User: I want to learn what makes a binder better against one target, a type II toxin-antitoxin system toxin of the RelE/ParE family from Roseobacter sp. AzwK-3b. The binder is a nanobody, numbered sequentially along its chain.
Target sequence: MSKTWRLTEKAEQSLYEIALWTFETFGPRQADAYEQDILVKLDDIASSIAHSQSCSILLGSDISEDVRFGRVGAHYLIYVELADSFVLLDVLHQSVDLPRRLAHVLGKTHI
Starting nanobody: QVQLVESGGGSVQAGGSLRLSCAASGYTSSIFAMGWFRQAPGKEREGVAALSTDRSMTYYADSVKGRFTVSLDNAKNTVYLQMNSLKPEDTALYYCAAYGYDSDDYSGNSPKRYWGQGTQVTVSA

Modelled complex:
């Protein structure tokens, strides 16, 4: 069963900024290839094929198990899984402090 | 709060070689790409070469392909630009750039781009 998915305004902005600096730094072929990798990962999530983990393993048990993260290339996709869909909340580079940035994305103060 | 310091600029005759270095210091653990830009008098700054820190992505401007090589020493947080077969058209102020994140910037969605002060390269005919 394949889920539909949508982006928050924040996730859309993050994807645009990733594409822009990849294009400006590495050129259009690498930017296009990377964007395709992200789209393939999103389709894998929608088809329940992708490996992912609950954000609760990083932030503690008061975070819903439906808030998840998965990896694509050098980034984490942060999303909420619903019954028939999922919502991409943000995209974070692997070099960030993941627990602190997740707390910010989810509206949490410092842990 | 990354500081970039370029070195290795100078004057050389056409056909010669120079090697630029750029050392990063400060909060370098979040740097994921480094590269070189240049700006000739009266022109806009342009990208020359770049390299991701995992070396999976590289870029060279068409005007320098085959003549310039970018490389990275991750242990020293230092990017290099080997410039061979230099032409008068390569005369410019060369800037090091790095892409990374601040440790405490929770409000931003995009990496920061850090610039060095620049090092002059002059190629005489």
């Amino acid at each position: 069963m394949s889920k539909t998915w949508r982006l928050t305004e924040k996730a859309e902005q993050s994807l645009y900024e990733i594409a822009l600096w990849t294009f400006e730094t590495f050129g259009p072929r690498q930017a296009d290839a990377y964007e395709q990798d992200i789209l393939v990962k999103l389709d894998d999530i929608a088809s329940s094929i992708a490996h992912s983990q609950s954000c609760s393993i990083l932030l503690g048990s008061d975070i819903s198990e439906d808030v998840r993260f998965g990896r694509v290339g050098a980034h984490y996709l942060i999303y909420v899984e619903l019954a028939d869909s999922f919502v991409l909340l943000d995209v974070l580079h692997q070099s960030v402090d993941l627990p602190r940035r997740l707390a910010h994305v989810l509206g949490k103060t410092h842990i | 709060q990354v500081q970039l310091v370029e070195s290795g600029g100078g004057s050389v005759q056409a056909g010669g070689s120079l090697r630029l270095s750029c050392a990063a210091s400060g909060y370098t653990s979040s740097i994921f790409a480094m590269g070189w830009f240049r700006q000739a008098p009266g022109k806009e700054r342009e990208g020359v070469a770049a390299l991701s820190t995992d070396r999976s992505m590289t870029y060279y401007a068409d005007s320098v392909k085959g003549r310039f090589t970018v490389s990275l020493d991750n242990a020293k947080n230092t990017v290099y630009l080997q410039m061979n077969s230099l032409k008068p058209e390569d005369t410019a102020l060369y800037y090091c750039a790095a892409y990374g994140y601040d440790s405490d910037d929770y409000s931003g969605n995009s990496p920061k781009r850090y610039w060095g002060q620049g090092t002059q390269v002059t190629v005489s005919a």
How does the starting design sit?

Expert: It lies mainly against helices of the target, with all three CDR loops involved. In CDR1, F32 packs on the target's W21 and H93. In CDR2, A50, M57 and Y59 gather around the target's F26, and M57 also reaches Y34. The long CDR3 does the rest: Y99 meets T25, Y101 packs on H93 and V96, Y106 covers R100, R101 and H104, and P111 packs on W21. Two salt bridges, D104 to the target's R100 and R113 to its E24, add charge pairing. All of this is modelled: the structures are computed, and so is the direction in which each mutation shifts binding, with no measurement behind either.

User: Start with P111→L in CDR3. Is binding gained or reduced?

Expert: P111 packs on the target's W21, near the end of the loop. Binding is predicted to be reduced, so the working design stays as it is. The leucine mutant gives no arrangement the model trusts. Leucine is also greasy, so losing proline's rigidity may be what hurts.

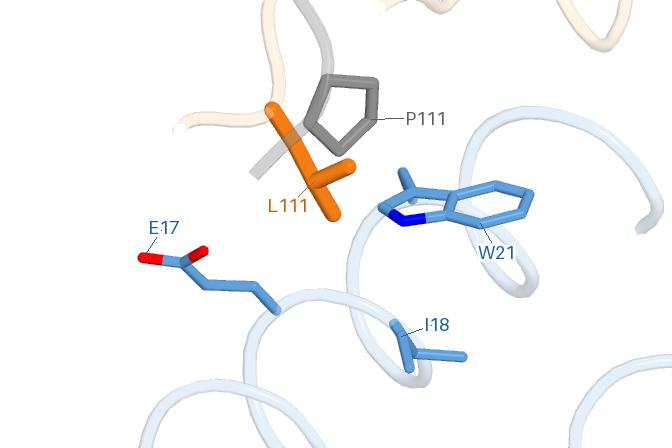
Close-up of P111→L beside the target's E17, I18 and W21, with the old side chain gray, the new one orange and the target's residues blue. These views use one predicted model apiece and draw its polar contacts as dashes; the text follows the consensus of the predictions, so the two can differ.

User: On the same working design, A33→M in CDR1. What is the predicted effect on complex formation?

Expert: A33 is a small residue that only grazes the target's F26. Complex formation is predicted to be disfavoured, and the mutation is not kept. No reliable placement emerges for M33. The likely problem is size: methionine needs far more room than alanine.

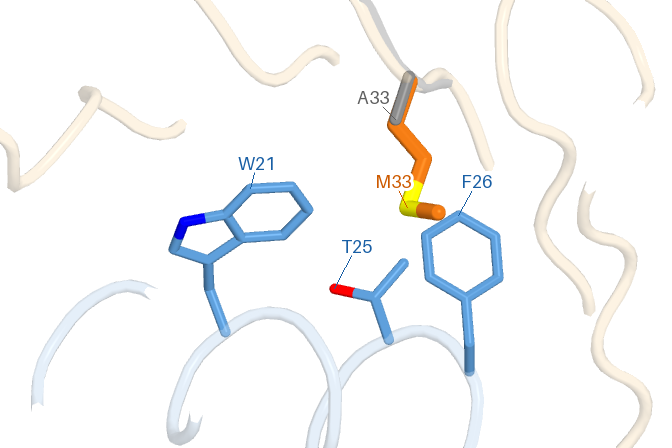
A33→M laid onto the earlier design's pose, near the target's W21, T25 and F26.

User: Next, S52→P in CDR2. Should it be avoided?

Expert: S52 makes only slight contact with the target's F26. Yes, by prediction: binding drops, and the working design is unchanged. The model can't place P52 with confidence. Proline is bulkier and stiffens the backbone, which may disturb a loop that has to fit around F26.

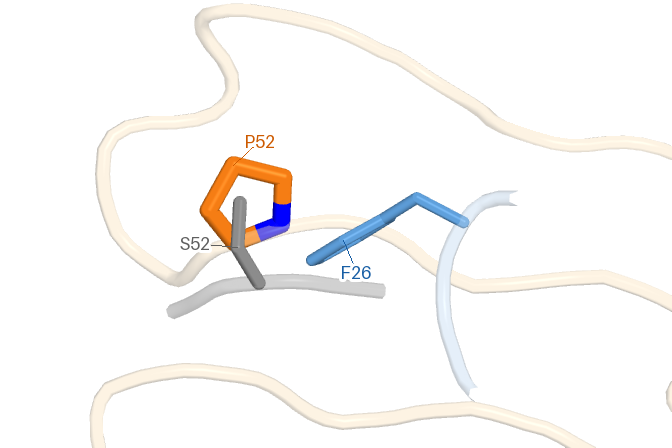
Close-up of S52→P and the target's F26.

User: S56→N, also in CDR2. Does it weaken or strengthen the association?

Expert: S56 has no lasting contact with the target. The mutant is predicted to weaken the association, so S56 stays. The model again fails to settle on a pose, and with no contact at this position before the change, the contacts don't explain the loss.

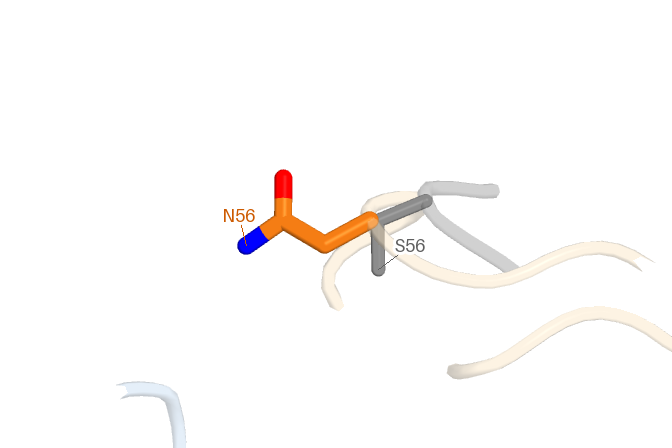
Close-up of S56→N, where no target residue is close enough to be drawn.

User: N109→F in CDR3. Is this mutant a weaker or stronger partner?

Expert: N109 lightly touches the target's K10, S14, E17 and D90, a mostly polar and charged patch. Weaker, the prediction says, and the working design keeps N109. F109 has no dependable pose. A large, greasy ring is probably a poor match for such surroundings.

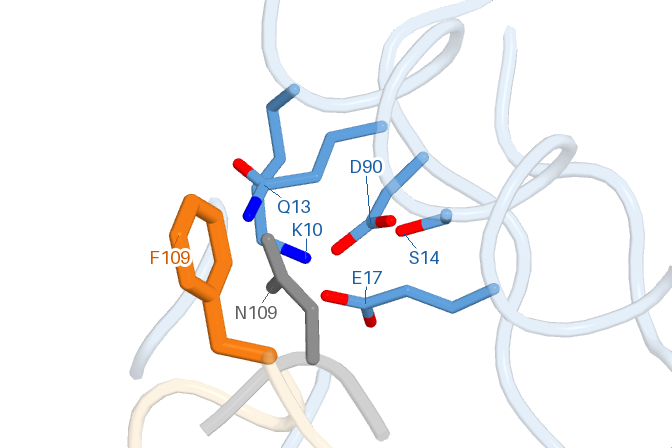
Close-up of N109→F among the target's K10, Q13, S14, E17 and D90.

User: Its neighbour, S110→H. Does that make the binder stickier?

Expert: S110 packs on the target's E17, and its backbone hydrogen-bonds to the same residue. No, it is predicted to be less sticky, and S110 is retained. H110 can't be placed with confidence. Histidine's ring is much larger than serine's side chain, so crowding against E17 is a plausible cause.

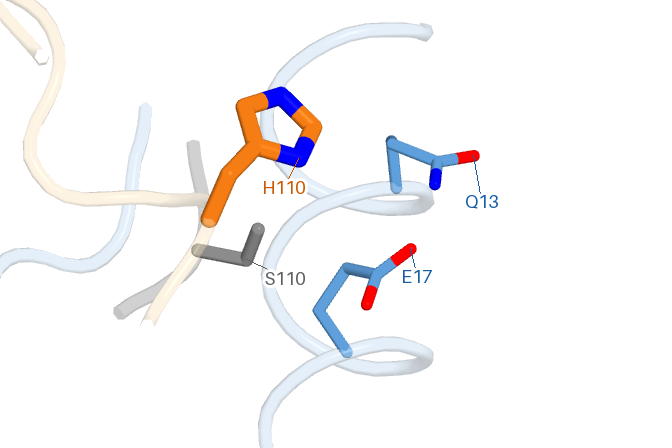
Close-up of S110→H with the target's Q13 and E17.

User: Back to position 109, with N109→Q on the same working design. Is binding gained or reduced?

Expert: The starting point is the same asparagine, brushing K10, S14, E17 and D90 of the target. Reduced, according to the prediction, so N109 remains. Q109 has no trusted pose. Glutamine carries the same amide group on a longer chain, which suggests that polarity alone isn't enough here and that length matters too.

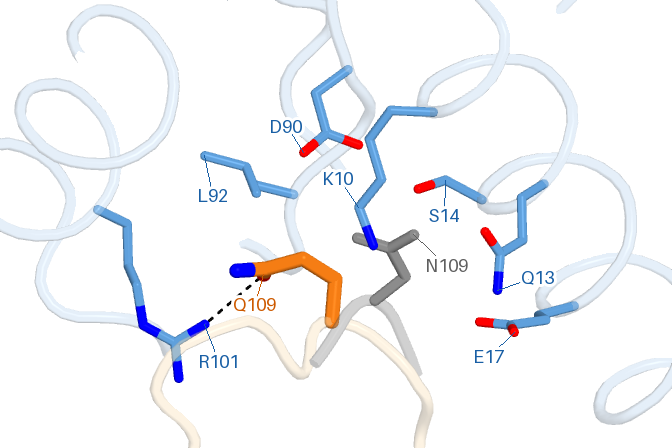
Close-up of N109→Q with the target's K10, Q13, S14, E17, D90, L92 and R101.

User: S107→D, in the same loop. What happens to complex formation?

Expert: S107 makes light contact with the target's K10 and H104. Complex formation is predicted to be essentially unaffected, and the working design does not change. D107 now packs on H104, but the salt bridge between the binder's D104 and the target's R100 disappears. The new contact and the lost one may roughly cancel.

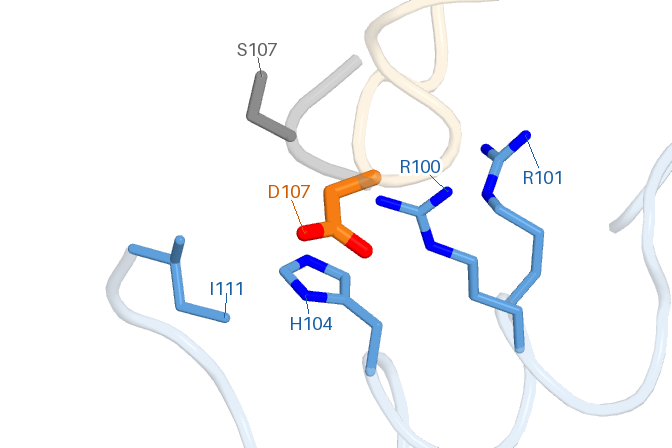
Close-up of S107→D near the target's R100, R101, H104 and I111.

User: M57→Y in CDR2. Should it be avoided?

Expert: M57 packs on two aromatic residues of the target, F26 and Y34. Yes, since binding is predicted to drop; methionine stays. Y57 finds no convincing pose. The ring is bulkier and stiffer than methionine's slim chain, and probably fits less easily between those neighbours.

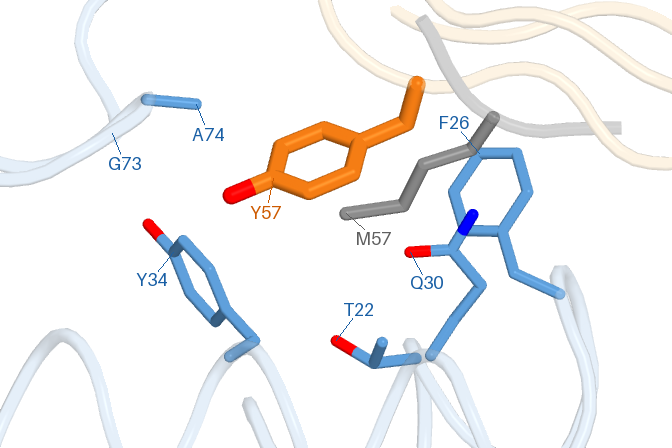
Close-up of M57→Y with the target's T22, F26, Q30, Y34, G73 and A74.

User: Y106→G strips a whole side chain from CDR3. Does it weaken or strengthen the association?

Expert: Y106 looks busy: it packs on the target's R100, R101 and H104, hydrogen-bonds to R100, and its backbone bonds to H104. The prediction is that the mutant does neither, and the working design stands. G106 has no steady contact, and two others vanish: Y99's hydrogen bond to T25 and D104's salt bridge with R100. N109 now packs on the target's I18, which may compensate in part. Tyrosine's many contacts seem to be worth less than they look.

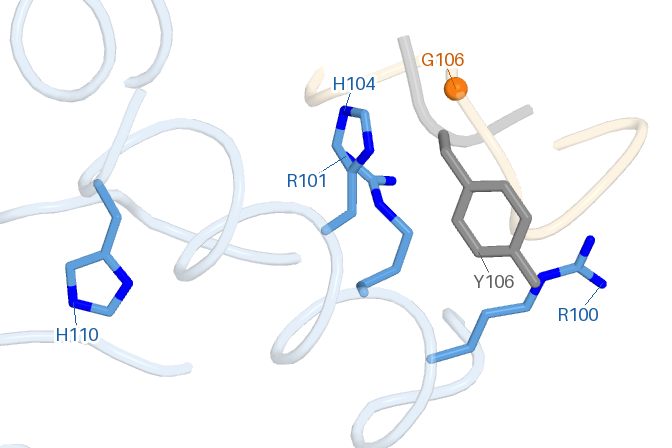
Close-up of Y106→G with the target's R100, R101, H104 and H110.

User: S52→K, at the CDR2 position where proline was tried. Is it a weaker or stronger partner?

Expert: The serine there just touches F26 of the target. Weaker, as predicted, so S52 stays. K52 yields no reliable pose. Lysine and proline differ greatly, but both are larger than serine, so this spot may simply favour something small.

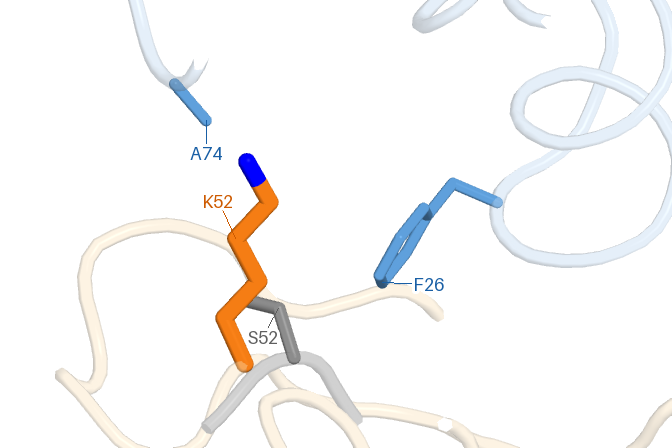
Close-up of S52→K with the target's F26 and A74.

User: N109→I, still on the unchanged working design. Stickier or not?

Expert: N109 is the residue lying lightly over K10, S14, E17 and D90 of the target. Less sticky, by prediction, and the asparagine is kept. The model has no confidence in where I109 goes. Isoleucine can't hydrogen-bond through its side chain, and like phenylalanine and glutamine it is bulkier than asparagine.

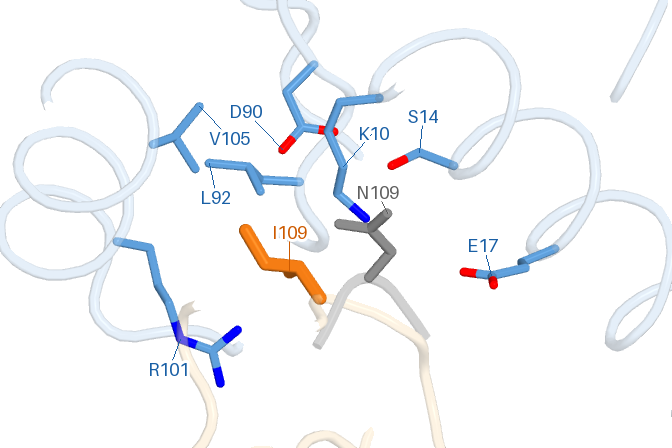
Close-up of N109→I with the target's K10, S14, E17, D90, L92, R101 and V105.

User: Y59→P in CDR2. Is binding gained or reduced?

Expert: Y59 packs its ring on the target's F26. Binding is predicted to be reduced, and Y59 stays in place. P59 has no pose worth trusting. The change removes an aromatic ring from beside another aromatic residue, and proline also restricts the backbone; either could be responsible.

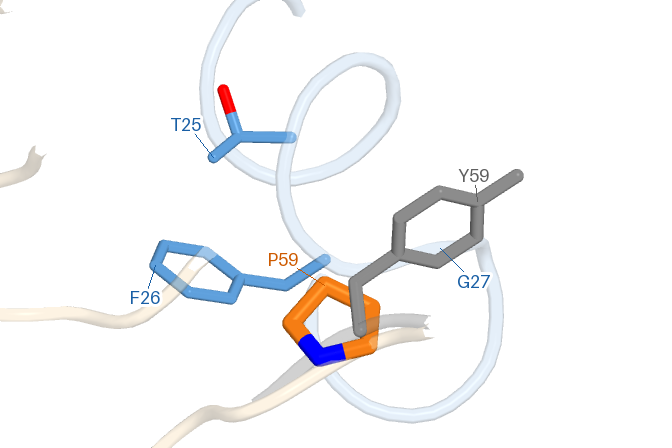
Y59→P laid onto the earlier design's pose, near the target's T25, F26 and G27.

User: M57→I now. What does it do to complex formation?

Expert: M57 is the CDR2 residue packed on the target's F26 and Y34. Complex formation is predicted to be disfavoured, so methionine remains. I57 can't be positioned confidently. Isoleucine is greasy too, but shorter and branched near the backbone, so it probably can't reach as methionine does.

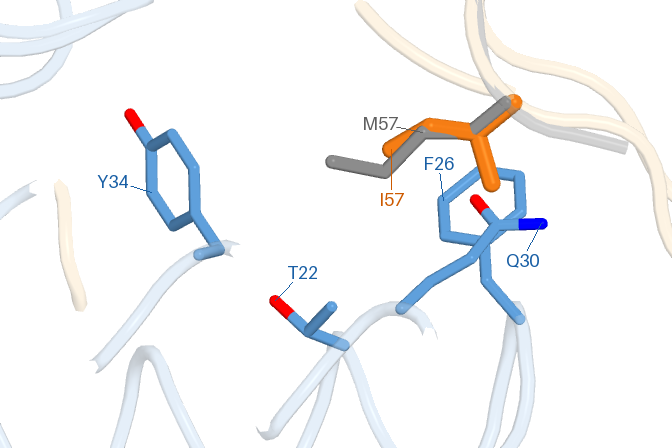
M57→I laid onto the earlier design's pose, with the target's T22, F26, Q30 and Y34.

User: S110→T, at the position where histidine was tried. Should it be avoided?

Expert: S110 packs on the target's E17 and hydrogen-bonds to it through the backbone. No: the mutation is predicted to improve binding, and S110→T joins the working design. The contacts don't readily explain it. T110 only skims E17, and both Y99's hydrogen bond to T25 and R113's salt bridge with E24 are lost, while A33 now packs on the target's W21. Threonine adds just one methyl group, so a modest increase in size appears tolerable where histidine's ring was not.

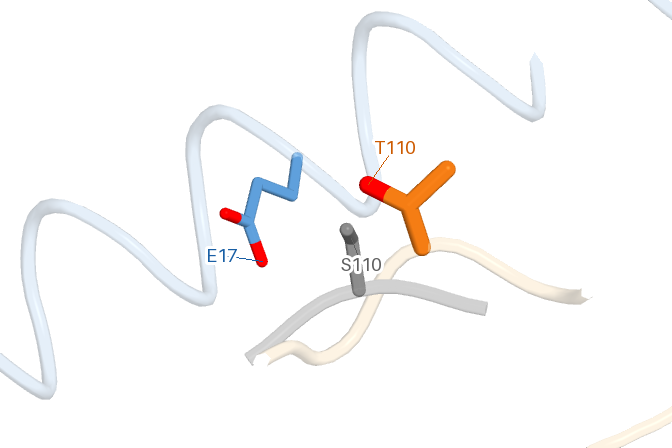
Close-up of S110→T beside the target's E17.

User: On this updated working design, Y106→L. Does it weaken or strengthen the association?

Expert: Y106 now packs on the target's R100 and H104 and hydrogen-bonds to R100. The mutant is predicted to strengthen the association, so L106 is carried forward. Leucine still packs on R100 and H104, and its backbone hydrogen-bonds to R101. N109 also gains packing on S14. A compact greasy side chain seems to keep the useful packing without tyrosine's polar group.

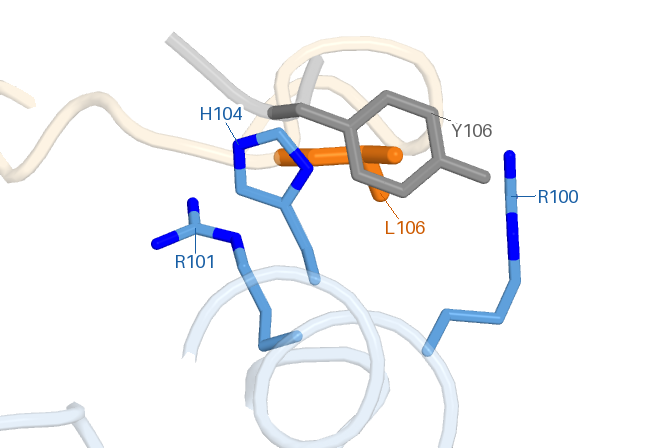
Close-up of Y106→L with the target's R100, R101 and H104.

User: With T110 and L106 in place, M57→L. Is it a weaker or stronger partner?

Expert: In this working design M57 packs on four target residues: T22, F26, Q30 and Y34. Weaker, the prediction indicates, and M57 is kept. L57 holds only F26. D104 regains its salt bridge with the target's R100, but D105's backbone hydrogen bond to R101 is lost. Leucine is the shorter residue, which fits the narrower reach.

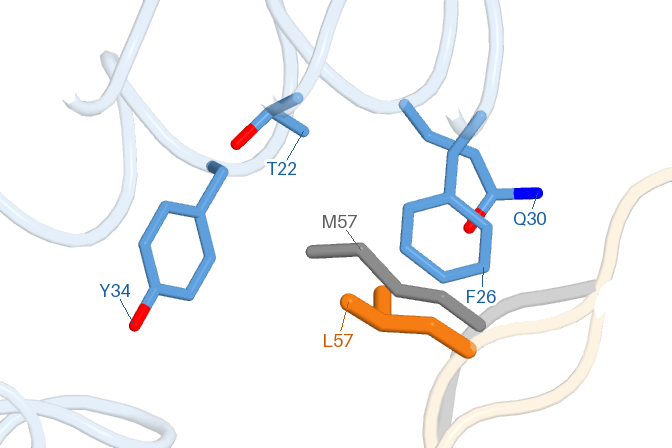
Close-up of M57→L with the target's T22, F26, Q30 and Y34.

User: F32→I in CDR1, on the same working design. Does it make the binder stickier?

Expert: F32 packs on the target's W21 and H93. Yes, stickier by prediction, and I32 enters the working design. It packs on the same two residues, so the contact list alone doesn't account for the gain. Perhaps the smaller greasy side chain simply fits better between two rings.

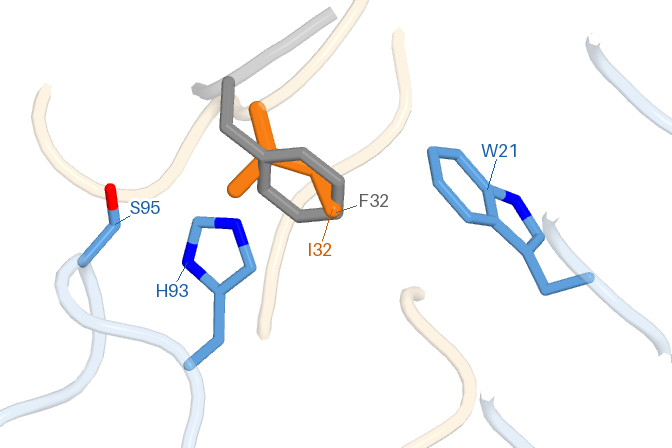
Close-up of F32→I with the target's W21, H93 and S95.

User: And Y59→H, now that I32 is in place. Is binding gained or reduced?

Expert: Y59 packs on the target's F26. Neither; binding is predicted to be about unchanged, and Y59 stays. H59 still packs on F26, and its side chain adds a hydrogen bond to that residue's backbone. Keeping an aromatic ring may be why this mutation is tolerated where proline was not.

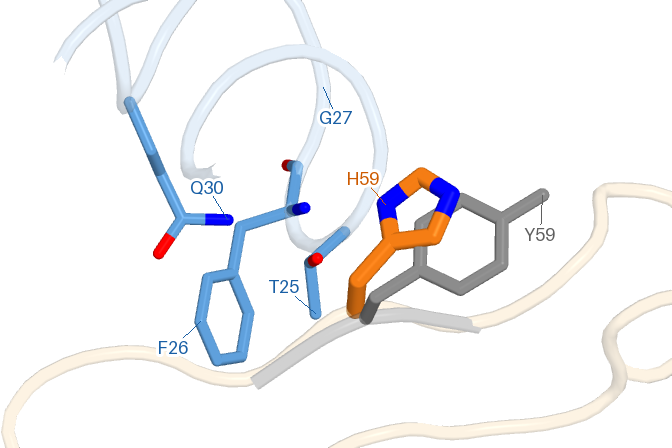
Close-up of Y59→H with the target's T25, F26, G27 and Q30.

User: So which design comes out best, and how does it differ from the start?

Expert: The best is the working design carrying F32→I/Y106→L/S110→T, predicted to bind far better than the start.
Final nanobody: QVQLVESGGGSVQAGGSLRLSCAASGYTSSIIAMGWFRQAPGKEREGVAALSTDRSMTYYADSVKGRFTVSLDNAKNTVYLQMNSLKPEDTALYYCAAYGYDSDDLSGNTPKRYWGQGTQVTVSA
In its model, N109 has become a hub: it packs on the target's S14, E17 and I18, and hydrogen-bonds to S14, E17 and V91. Neither of the original salt bridges remains in the interface.

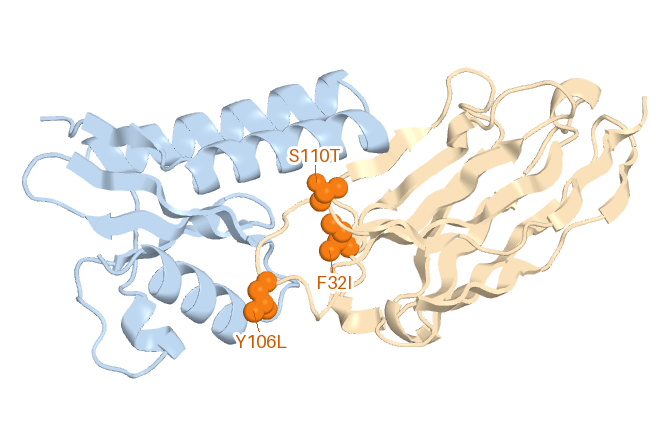
The whole final complex, with the target pale blue, the binder pale orange and the side chains that differ from the start as orange spheres.

User: What, then, does this target want from a binder?

Expert: The predictions favour a snug, mostly greasy fit over extra charge. Around the target's F26, keep M57, whose long, flexible side chain outranks tyrosine, isoleucine and leucine, and keep an aromatic ring at 59, where histidine matches tyrosine but proline fails. Against W21 and H93, a mid-sized greasy residue such as I32 is favoured over phenylalanine, with P111 also on W21. Beside R100 and H104, leucine at 106 is favoured; glycine did no harm in the starting design, so tyrosine's polar contacts look dispensable.

Small residues matter too. N109 suits its polar patch, and all three larger replacements lose. Position 110 accepts threonine but not histidine, though why threonine helps remains unclear. Avoid bulk at 33 and 52, where every larger residue tried is predicted to bind worse, and leave S56 alone, even though its contacts don't say why.